The target is a plasmid pRiA4b Orf3-like domain-containing protein from Thermodesulfobacteriota, and the sequence used may be a single domain of it. The site consists of β-strands, neighbouring loops and a short stretch of helix.

Target sequence: MAQVIKGVFPETKKTETKKDEKAVPSYVLRVSIAFSDPLIWRRIQVPGESTLAQLHDVIQQSMGWSDSHVHQFLVGKISYEPTMKSTVIRESKRFDEHKYKLFMLEEGMQFMFTYLYGAGEGWEHEITLEEVVLPARELKHPLIIAGERACPPETVGDIHEYQALLAASENPDSTTGNRLQDLAGHPDFDPALFDLEASQKRVSVLR

Starting binder, a nanobody (VHH): QVQLQESGGGLVQAGGSLRLSCAASGNTYYLISMGWYRQAPGKEREFVAAIFVTNKKYYADSVKGRFTISRDNAKNTVYLQMNSLKPEDTAVYYCASGSPIYWGQGTQVTVSS

Here is the predicted structure of the unmutated complex.
């Protein structure tokens, strides 16, 4: 039963259809913030014809972030980025994310891959391909299938700092006030809350 | 699924050094972020250090300057060099990776005074 490389590829459910074997699939991806505890995650469905640049937009909107920092993808050991310099040849493992559609990267996505966002230490996300779906027709926009917890406020520098703020906000002896809510910019910020409907609305206006 | 194997724990006198290793077994296909946590008897598990896929490194305040995390990019193996060990560093040290976090089985570090 146990194969040597089984842990590298998650169990992918295939949805079979008889009607159109030529259709480009859509992909169900789980996007998690690395080292978050409790886990902060989203499950999304994205058309296979989407570029990595479009996947970046979906992740940003599913998290509720403002796309105000640098980002990149690592698929396998290859970096895909929003802008390529004329010297890209010297860094043969770096490519323009606008030129790569998800269906072109399916082999690499069958292994876990990474989305990096933010200044400084930033926010590392692990992305797992959970399902390849052969759609009967076009997927009009990306879908938010599920998720848990609010995303950390962007003004927090990284997951470690966020986890410390989260722990401090739960200490009844703390005199720091609502530091986390202050950084989030509103008093009702609730770390445990994921608003799927709001996230879907933000994602539904993307193309 | 990635499996984590720790090694290098043991007994050491205060002021001494140990080097822990953690290998992600079976993975040669992608880069993986890895970290170390520890748990002393009767205490909650606490963060020690992490190294991200970009080689960025992060340390708990209690170990900063004494512990160094590093990785072998070819092997997806992470090392924790622990110097100037104190009795307060006595704990089971766990390798960690992923989201959700996957844990190794732990290795005991005992620092005697």
């Amino acid at each position: 039963m146990a194969q040597v490389i089984k842990g590298v590829f998650p169990e992918t459910k295939k949805t079979e259809t008889k009607k159109d074997e030529k259709a480009v699939p859509s992909y169900v991806l789980r996007v998690s913030i690395a080292f978050s505890d409790p886990l902060i995650w989203r499950r999304i469905q994205v058309p296979g014809e989407s570029t990595l640049a479009q996947l970046h937009d979906v992740i940003q909107q599913s998290m509720g972030w403002s796309d105000s920092h640098v980002h990149q993808f690592l698929v396998g050991k290859i970096s895909y980025e929003p802008t390529m310099k004329s010297t890209v040849i010297r860094e043969s493992k770096r490519f323009d994310e606008h030129k790569y559609k998800l269906f072109m990267l399916e082999e690499g996505m069958q292994f876990m891959f990474t989305y990096l966002y933010g200044a400084g230490e930033g926010w590392e996300h692990e992305i797992t391909l959970e399902e390849v779906v052969l759609p009967a027709r076009e997927l009009k926009h990306p879908l938010i299938i599920a998720g848990e917890r609010a995303c950390p406020p962007e003004t927090v520098g990284d997951i470690h700092e966020y986890q410390a703020l989260l722990a401090a906000s739960e200490n009844p002896d703390s005199t720091t006030g609502n530091r986390l809510q202050d950084l989030a910019g509103h008093p009702d910020f609730d770390p445990a809350l994921f608003d799927l409907e709001a996230s879907q609305k933000r994602v539904s206006v993307l193309r | 699924q990635v499996q984590l194997q720790e090694s290098g724990g043991g007994l050491v006198q205060a002021g001494g050094s140990l080097r822990l290793s953690c290998a992600a077994s079976g993975n040669t296909y992608y880069l993986i972020s890895m970290g170390w946590y520890r748990q002393a008897p009767g205490k909650e598990r606490e963060f020690v250090a992490a190294i991200f896929v970009t080689n960025k490194k992060y340390y708990a305040d209690s170990v900063k300057g004494r512990f160094t995390i590093s990785r072998d990019n070819a092997k997806n193996t992470v090392y924790l060099q622990m110097n100037s060990l104190k009795p307060e560093d006595t704990a089971v040290y766990y390798c960690a990776s992923g989201s959700p976090i996957y844990w190794g089985q732990g290795t005991q570090v005992t620092v005697s005074s």

Residues are numbered sequentially along each chain, not by an antibody scheme. All structures and changes in binding are computed predictions, with no laboratory measurement behind them. Each design is made from the best so far, the incumbent, and compared with it.

The first design carries Y58F+G98R. Binder Tyr58, in CDR2, rests against target His160, while Gly98, in CDR3, grazes target Phe35 and Glu126. The result is a large predicted loss. No reliable binding mode emerges, so contacts cannot show whether the missing hydroxyl or the added bulk is responsible.

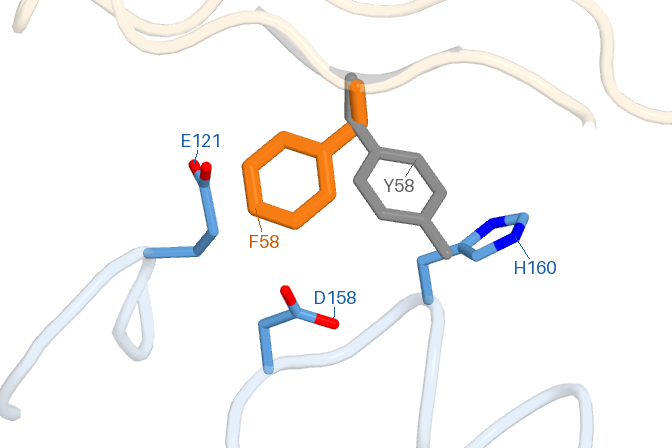
Y58F is overlaid on the earlier pose near target Glu121, Asp158 and His160, with the old side chain gray, the new one orange and target residues blue. Throughout, dashed lines are the polar contacts of just the one model drawn; the text counts only contacts that most of the models share.

G26L+N27R+G98H changes the same glycine together with two CDR1 residues that have no consistent target contact. The modelled interaction gets much weaker, and the binder cannot be placed with confidence. Both designs so far give position 98 a large side chain, which suggests limited room there, although neither isolates it.

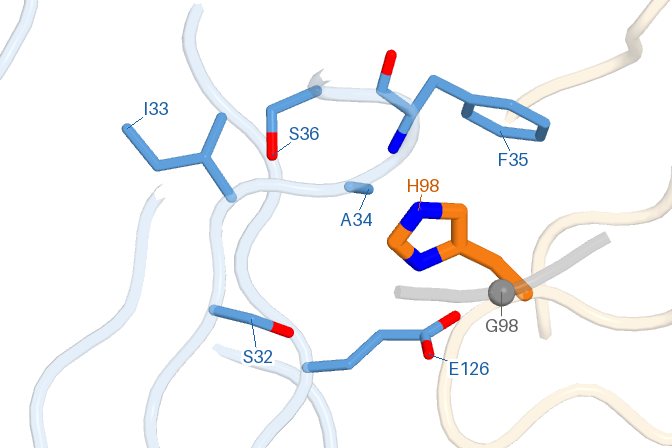
G98H is shown with target residues Ser32 to Ser36 and Glu126.

S99D alters a CDR3 serine that lies against target Glu126 and hydrogen-bonds to it through the backbone. This brings a predicted gain, and the design becomes the incumbent. Asp99 keeps the backbone bond, forms a salt bridge with target Arg30 and hydrogen-bonds to target Ser32, both plausible reasons to favor a carboxylate. The binder also shifts, bringing its Leu4 and Tyr102 against target Phe9.

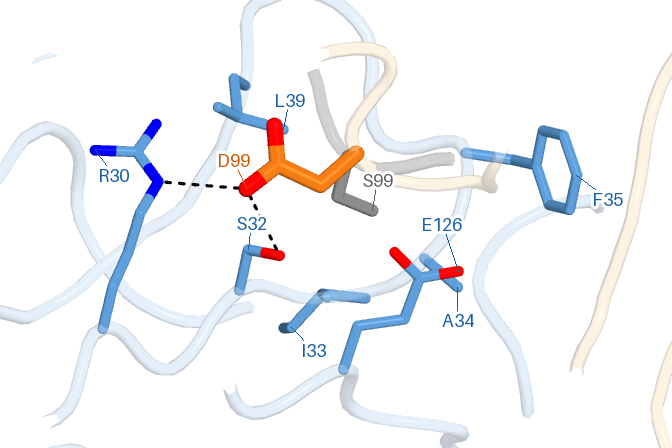
S99D is shown with target Arg30, Ser32, Phe35 and Glu126.

G98Y+D99A replaces that aspartate, with its links to target Arg30 and Ser32, and the adjacent glycine, whose backbone now bonds to target Glu126 and to the backbone of target Phe35. Predicted binding falls sharply, leaving no dependable pose. Crowding at position 98 and removal of the carboxylate could each contribute.

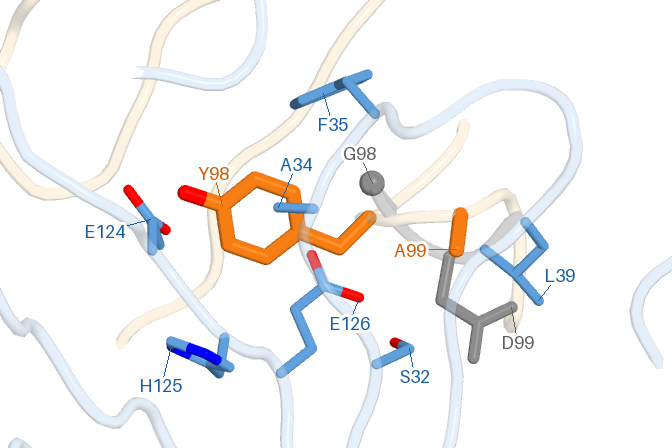
G98Y+D99A is overlaid on the earlier pose near target Ser32, Phe35 and Glu126.

In F52Y+P100Y, the CDR2 phenylalanine being replaced contacts target Phe35, Glu124 and Ile159, whereas the CDR3 proline has no stable partner. The modelled interaction gets stronger, and both mutations are carried forward. In a shifted pose, Tyr52 stays against target Phe35 and Glu124 and adds a hydrogen bond to His160. Binder Tyr100 covers target Phe35 and Leu39 and bonds to the backbone of Ser36. Elsewhere, binder Lys56 gains a salt bridge with target Asp158, while Asp99 loses its bond to target Ser32. Both tyrosines combine aromatic packing with hydrogen bonding, which probably suits this partly hydrophobic patch, but their contributions cannot be separated.

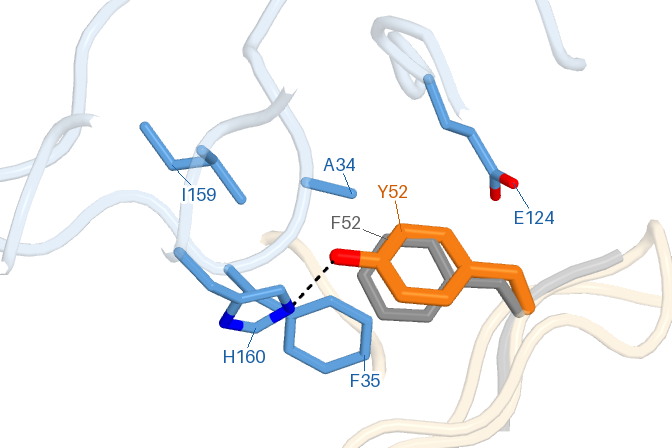
F52Y is shown with target Phe35, Glu124, Ile159 and His160.

I32R+S33A+K56R spans two binder loops. In CDR1, Ile32 touches target Met112, and Ser33 contacts target Phe35 and bonds to Glu124 and Glu126. In CDR2, Lys56 lies against target Glu121 and pairs with Asp158. A predicted gain makes this the new incumbent. Arg32 retains the contact with target Met112, reaches Glu126, and hydrogen-bonds to Thr128 and the backbones of Phe113 and Ile127. Binder Ala33 keeps the contact with target Phe35 and the backbone bond to Glu126, and Arg56 forms salt bridges with both target Glu121 and Asp158. Arginine's reach and multiple donors likely suit this acidic surface and its accessible backbone.

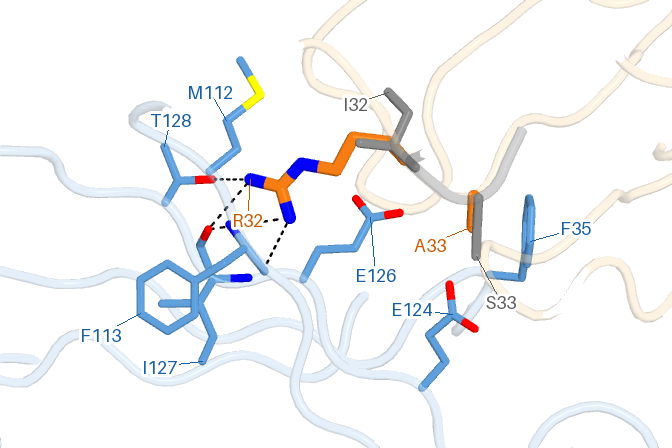
I32R+S33A is shown with target Phe35, Met112, Phe113, Glu126, Ile127 and Thr128.

R32N+A33S+R56K shortens the arginine that bonds across the target strands, and restores the starting residues next to target Phe35 and the Glu121 and Asp158 pair. The predicted loss is large. Asn32 touches target Met112 and bonds to Thr114, but the arginine's hydrogen bonds are gone, and Lys56 pairs only with target Glu121. Binder Ser33 adds side-chain bonds to target Glu124 and Glu126, apparently without compensating.

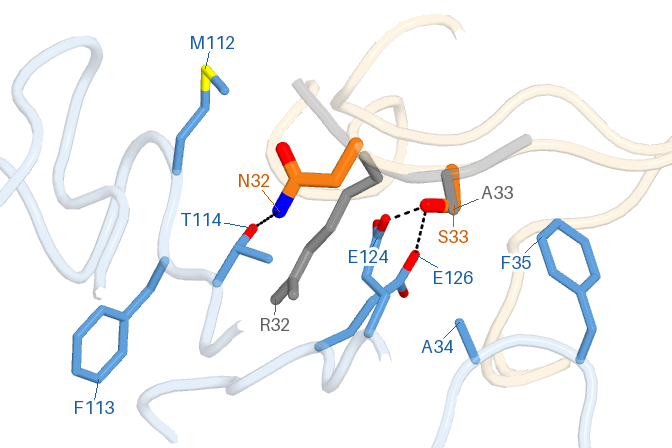
R32N+A33S is shown with target Phe35, Met112, Thr114, Glu124 and Glu126.

L31I+Y52R+Y100Q changes a leucine that only brushes target Gly76, along with both tyrosines that flank target Phe35 and bond to His160 or the loop backbone. The modelled interaction becomes far weaker, with no trustworthy placement of the binder. Removal of both aromatic rings is a likely cause, though an effect of Ile31 is not excluded.

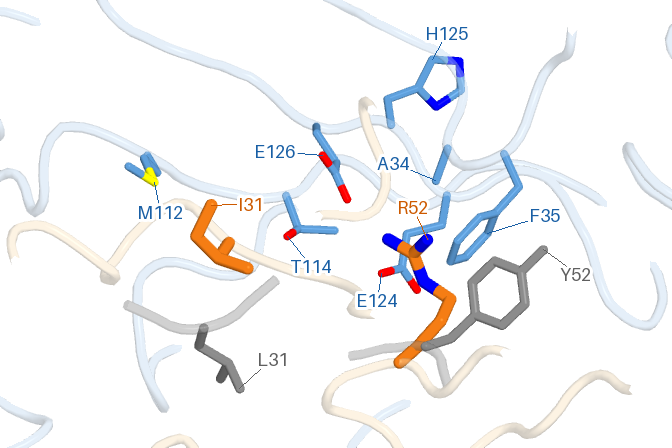
L31I+Y52R is overlaid on the earlier pose near target Phe35, Met112 and Glu124.

Y29F+Y52E alters binder Tyr29, which contacts target Gln110, and Tyr52, which sits among target Phe35, Glu124 and His160. A predicted loss follows. The pose moves, and Phe29 only skims target Phe111. Binder Glu52 still touches target Phe35 and bonds to His160, but it brings a negative charge close to Glu124. That repulsion may contribute, as may the reduced contact at position 29.

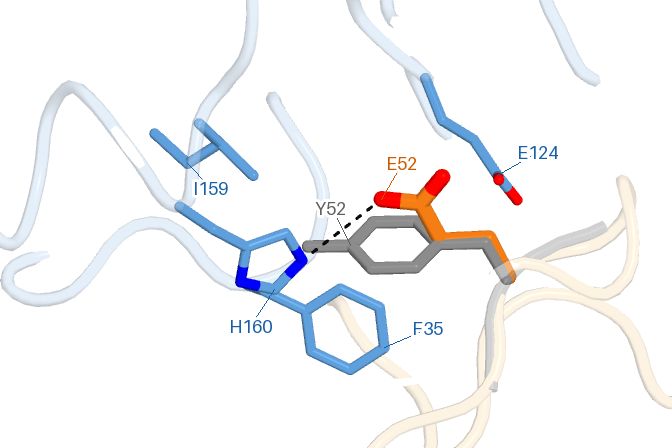
Y52E is shown with target Phe35, Glu124, Ile159 and His160, with the old binder overlaid on the new pose.

R32N, on its own, replaces the arginine bonded to target Phe113, Ile127 and Thr128. The modelled interaction gets weaker. As the binder shifts, Asn32 contacts target Met112 and bonds to its backbone, but seems too short to reproduce the arginine's network. The loss is smaller than with R32N+A33S+R56K, implying that binder Ala33, Arg56 or both also help.

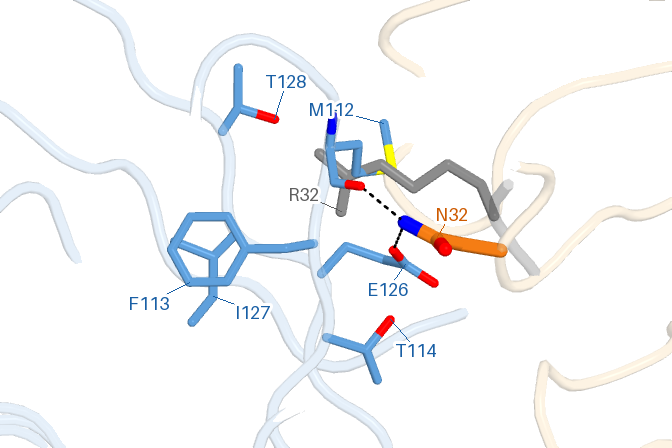
R32N is shown with target Met112, Phe113, Thr114, Glu126, Ile127 and Thr128.

Y58N+S97R exchanges the tyrosine lying on target His160 and a CDR3 serine in marginal contact with target Glu126. Predicted binding drops steeply. Asn58 still meets target His160, while Arg97 hardly reaches target Thr128. The binder moves, losing the bonds from its Arg32 to target Thr128 and from its Asp99 backbone to target Glu126. The cost may therefore be indirect, and it cannot be assigned to either mutation.

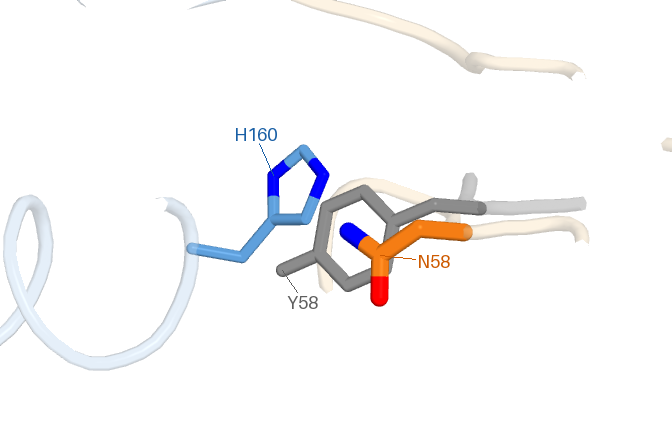
Y58N is shown with target His160.

V53H changes a CDR2 valine that sits against target Glu124 and bonds to it through the backbone. The outcome is a predicted loss. His53 contacts target Leu74 instead, and the displaced binder loses the contact of its Thr54 with target Leu116 and the backbone bond from its Asp99 to target Glu126. The larger ring probably does not fit where valine does.

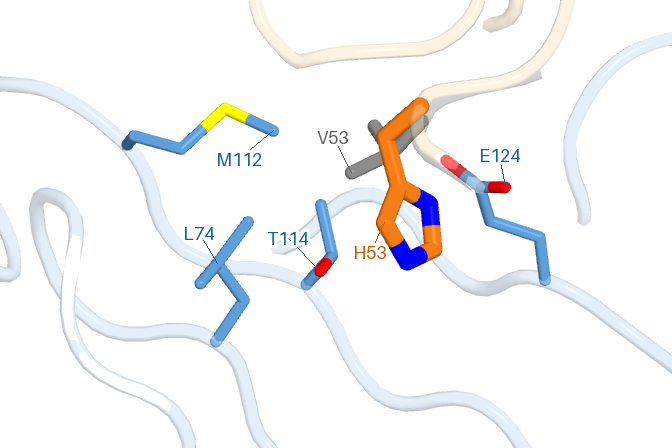
V53H is shown with target Leu74, Met112, Thr114 and Glu124.

Y52S+Y100P substitutes both tyrosines around target Phe35, one bonded to target His160 and the other to the backbone of target Phe35 and Ser36. The modelled interaction weakens greatly, and no convincing pose is found. Earlier incumbents have a defined pose with Pro100 alongside Phe52, so the absence of a ring at both positions may be what matters.

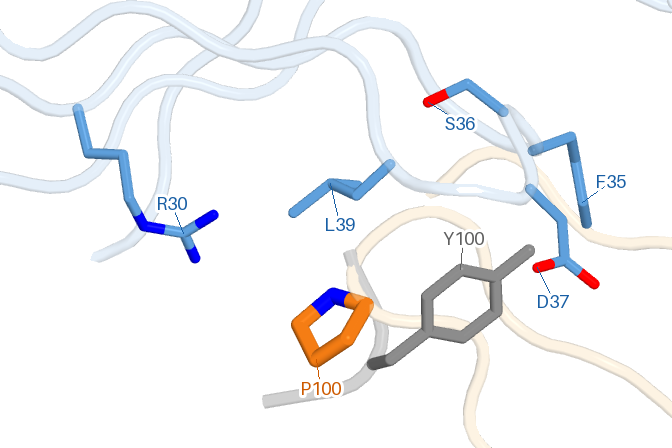
Y100P is shown with target Arg30, Phe35, Ser36, Asp37 and Leu39.

V53H+Y100F replaces the valine on target Glu124 and removes the hydroxyl from the tyrosine bonded to the backbone of target Phe35 and Ser36. This gives a large predicted loss. His53 again meets target Leu74, and Phe100 lies along the target loop without hydrogen-bonding to it. Binder Arg32 also loses its bond to target Ile127, and new framework contacts do not make up the deficit. Because V53H alone costs less, the Tyr100 hydroxyl appears useful, at least in this background.

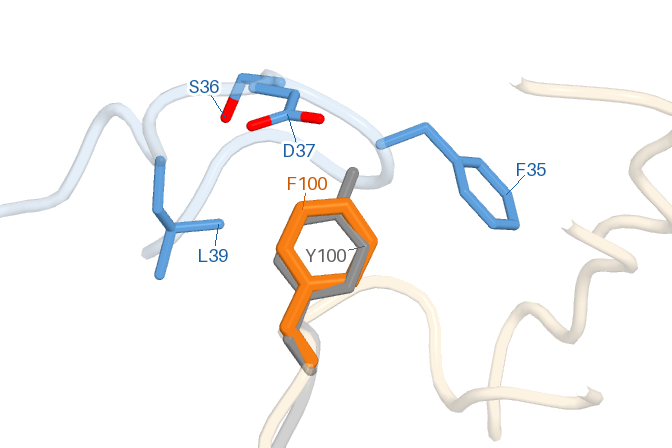
Y100F is shown with target Phe35, Ser36, Asp37 and Leu39.

D99E lengthens an aspartate that, in the incumbent, rests against target Glu126 and bonds to it through the backbone despite their like charges. The modelled interaction gets weaker. The pose shifts, and Glu99 stays near target Glu126 but loses the backbone bond, so it probably keeps the repulsion with less to offset it.

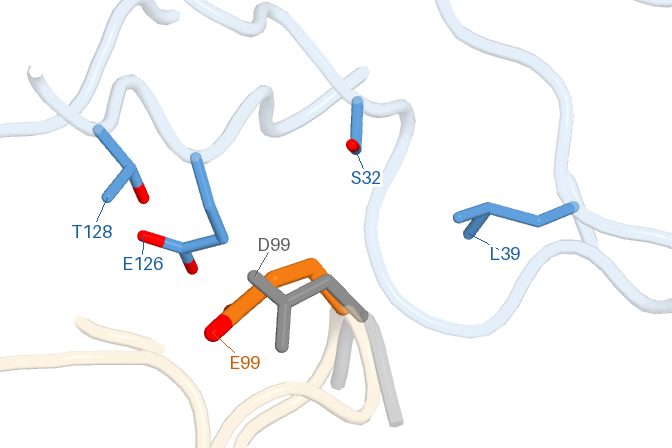
D99E is shown with target Ser32, Leu39, Glu126 and Thr128.

The best design overall carries I32R+S33A+F52Y+K56R+S99D+P100Y. It shows a large predicted gain over the start, and its interface is modelled with confidence.

Final sequence: QVQLQESGGGLVQAGGSLRLSCAASGNTYYLRAMGWYRQAPGKEREFVAAIYVTNRKYYADSVKGRFTISRDNAKNTVYLQMNSLKPEDTAVYYCASGDYIYWGQGTQVTVSS

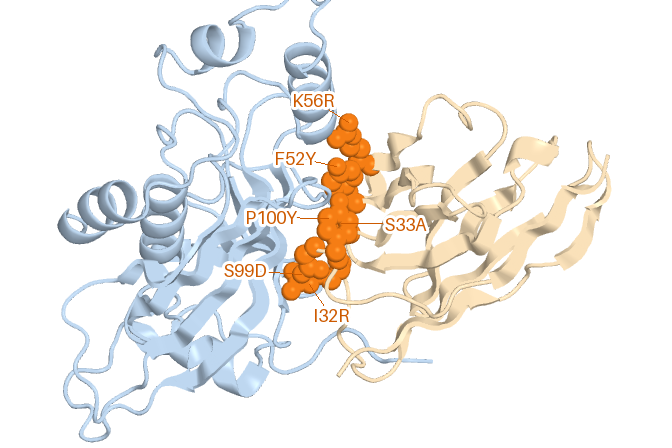
The final complex is shown with the target pale blue, the binder pale orange and the side chains that differ from the start as orange spheres.

Against this target, the predictions favor a binder that surrounds target Phe35 with aromatic rings and offers hydrogen bonds to the nearby backbone and acidic side chains. Tyrosines at binder positions 52 and 100 supply the rings and bond to target His160 and the Phe35 loop. Arginine at binder position 32 reaches across the target strands, and arginine at 56 pairs with target Glu121 and Asp158, although its benefit is not separated from that of binder Ala33. Compact binder residues, namely Ala33, Val53, Gly98 and Asp99, appear to let the main chain bond to target Phe35, Glu124 and Glu126. Aspartate is preferred at 99, even though its early salt bridge with target Arg30 is absent from the final model. The predictions argue against shortening binder Arg32, placing histidine at 53 or lengthening Asp99. Less directly, from combined mutations, they also disfavor bulk at 98, a negative charge at 52, and removal of the rings at 52 and 100 or the hydroxyl at 100.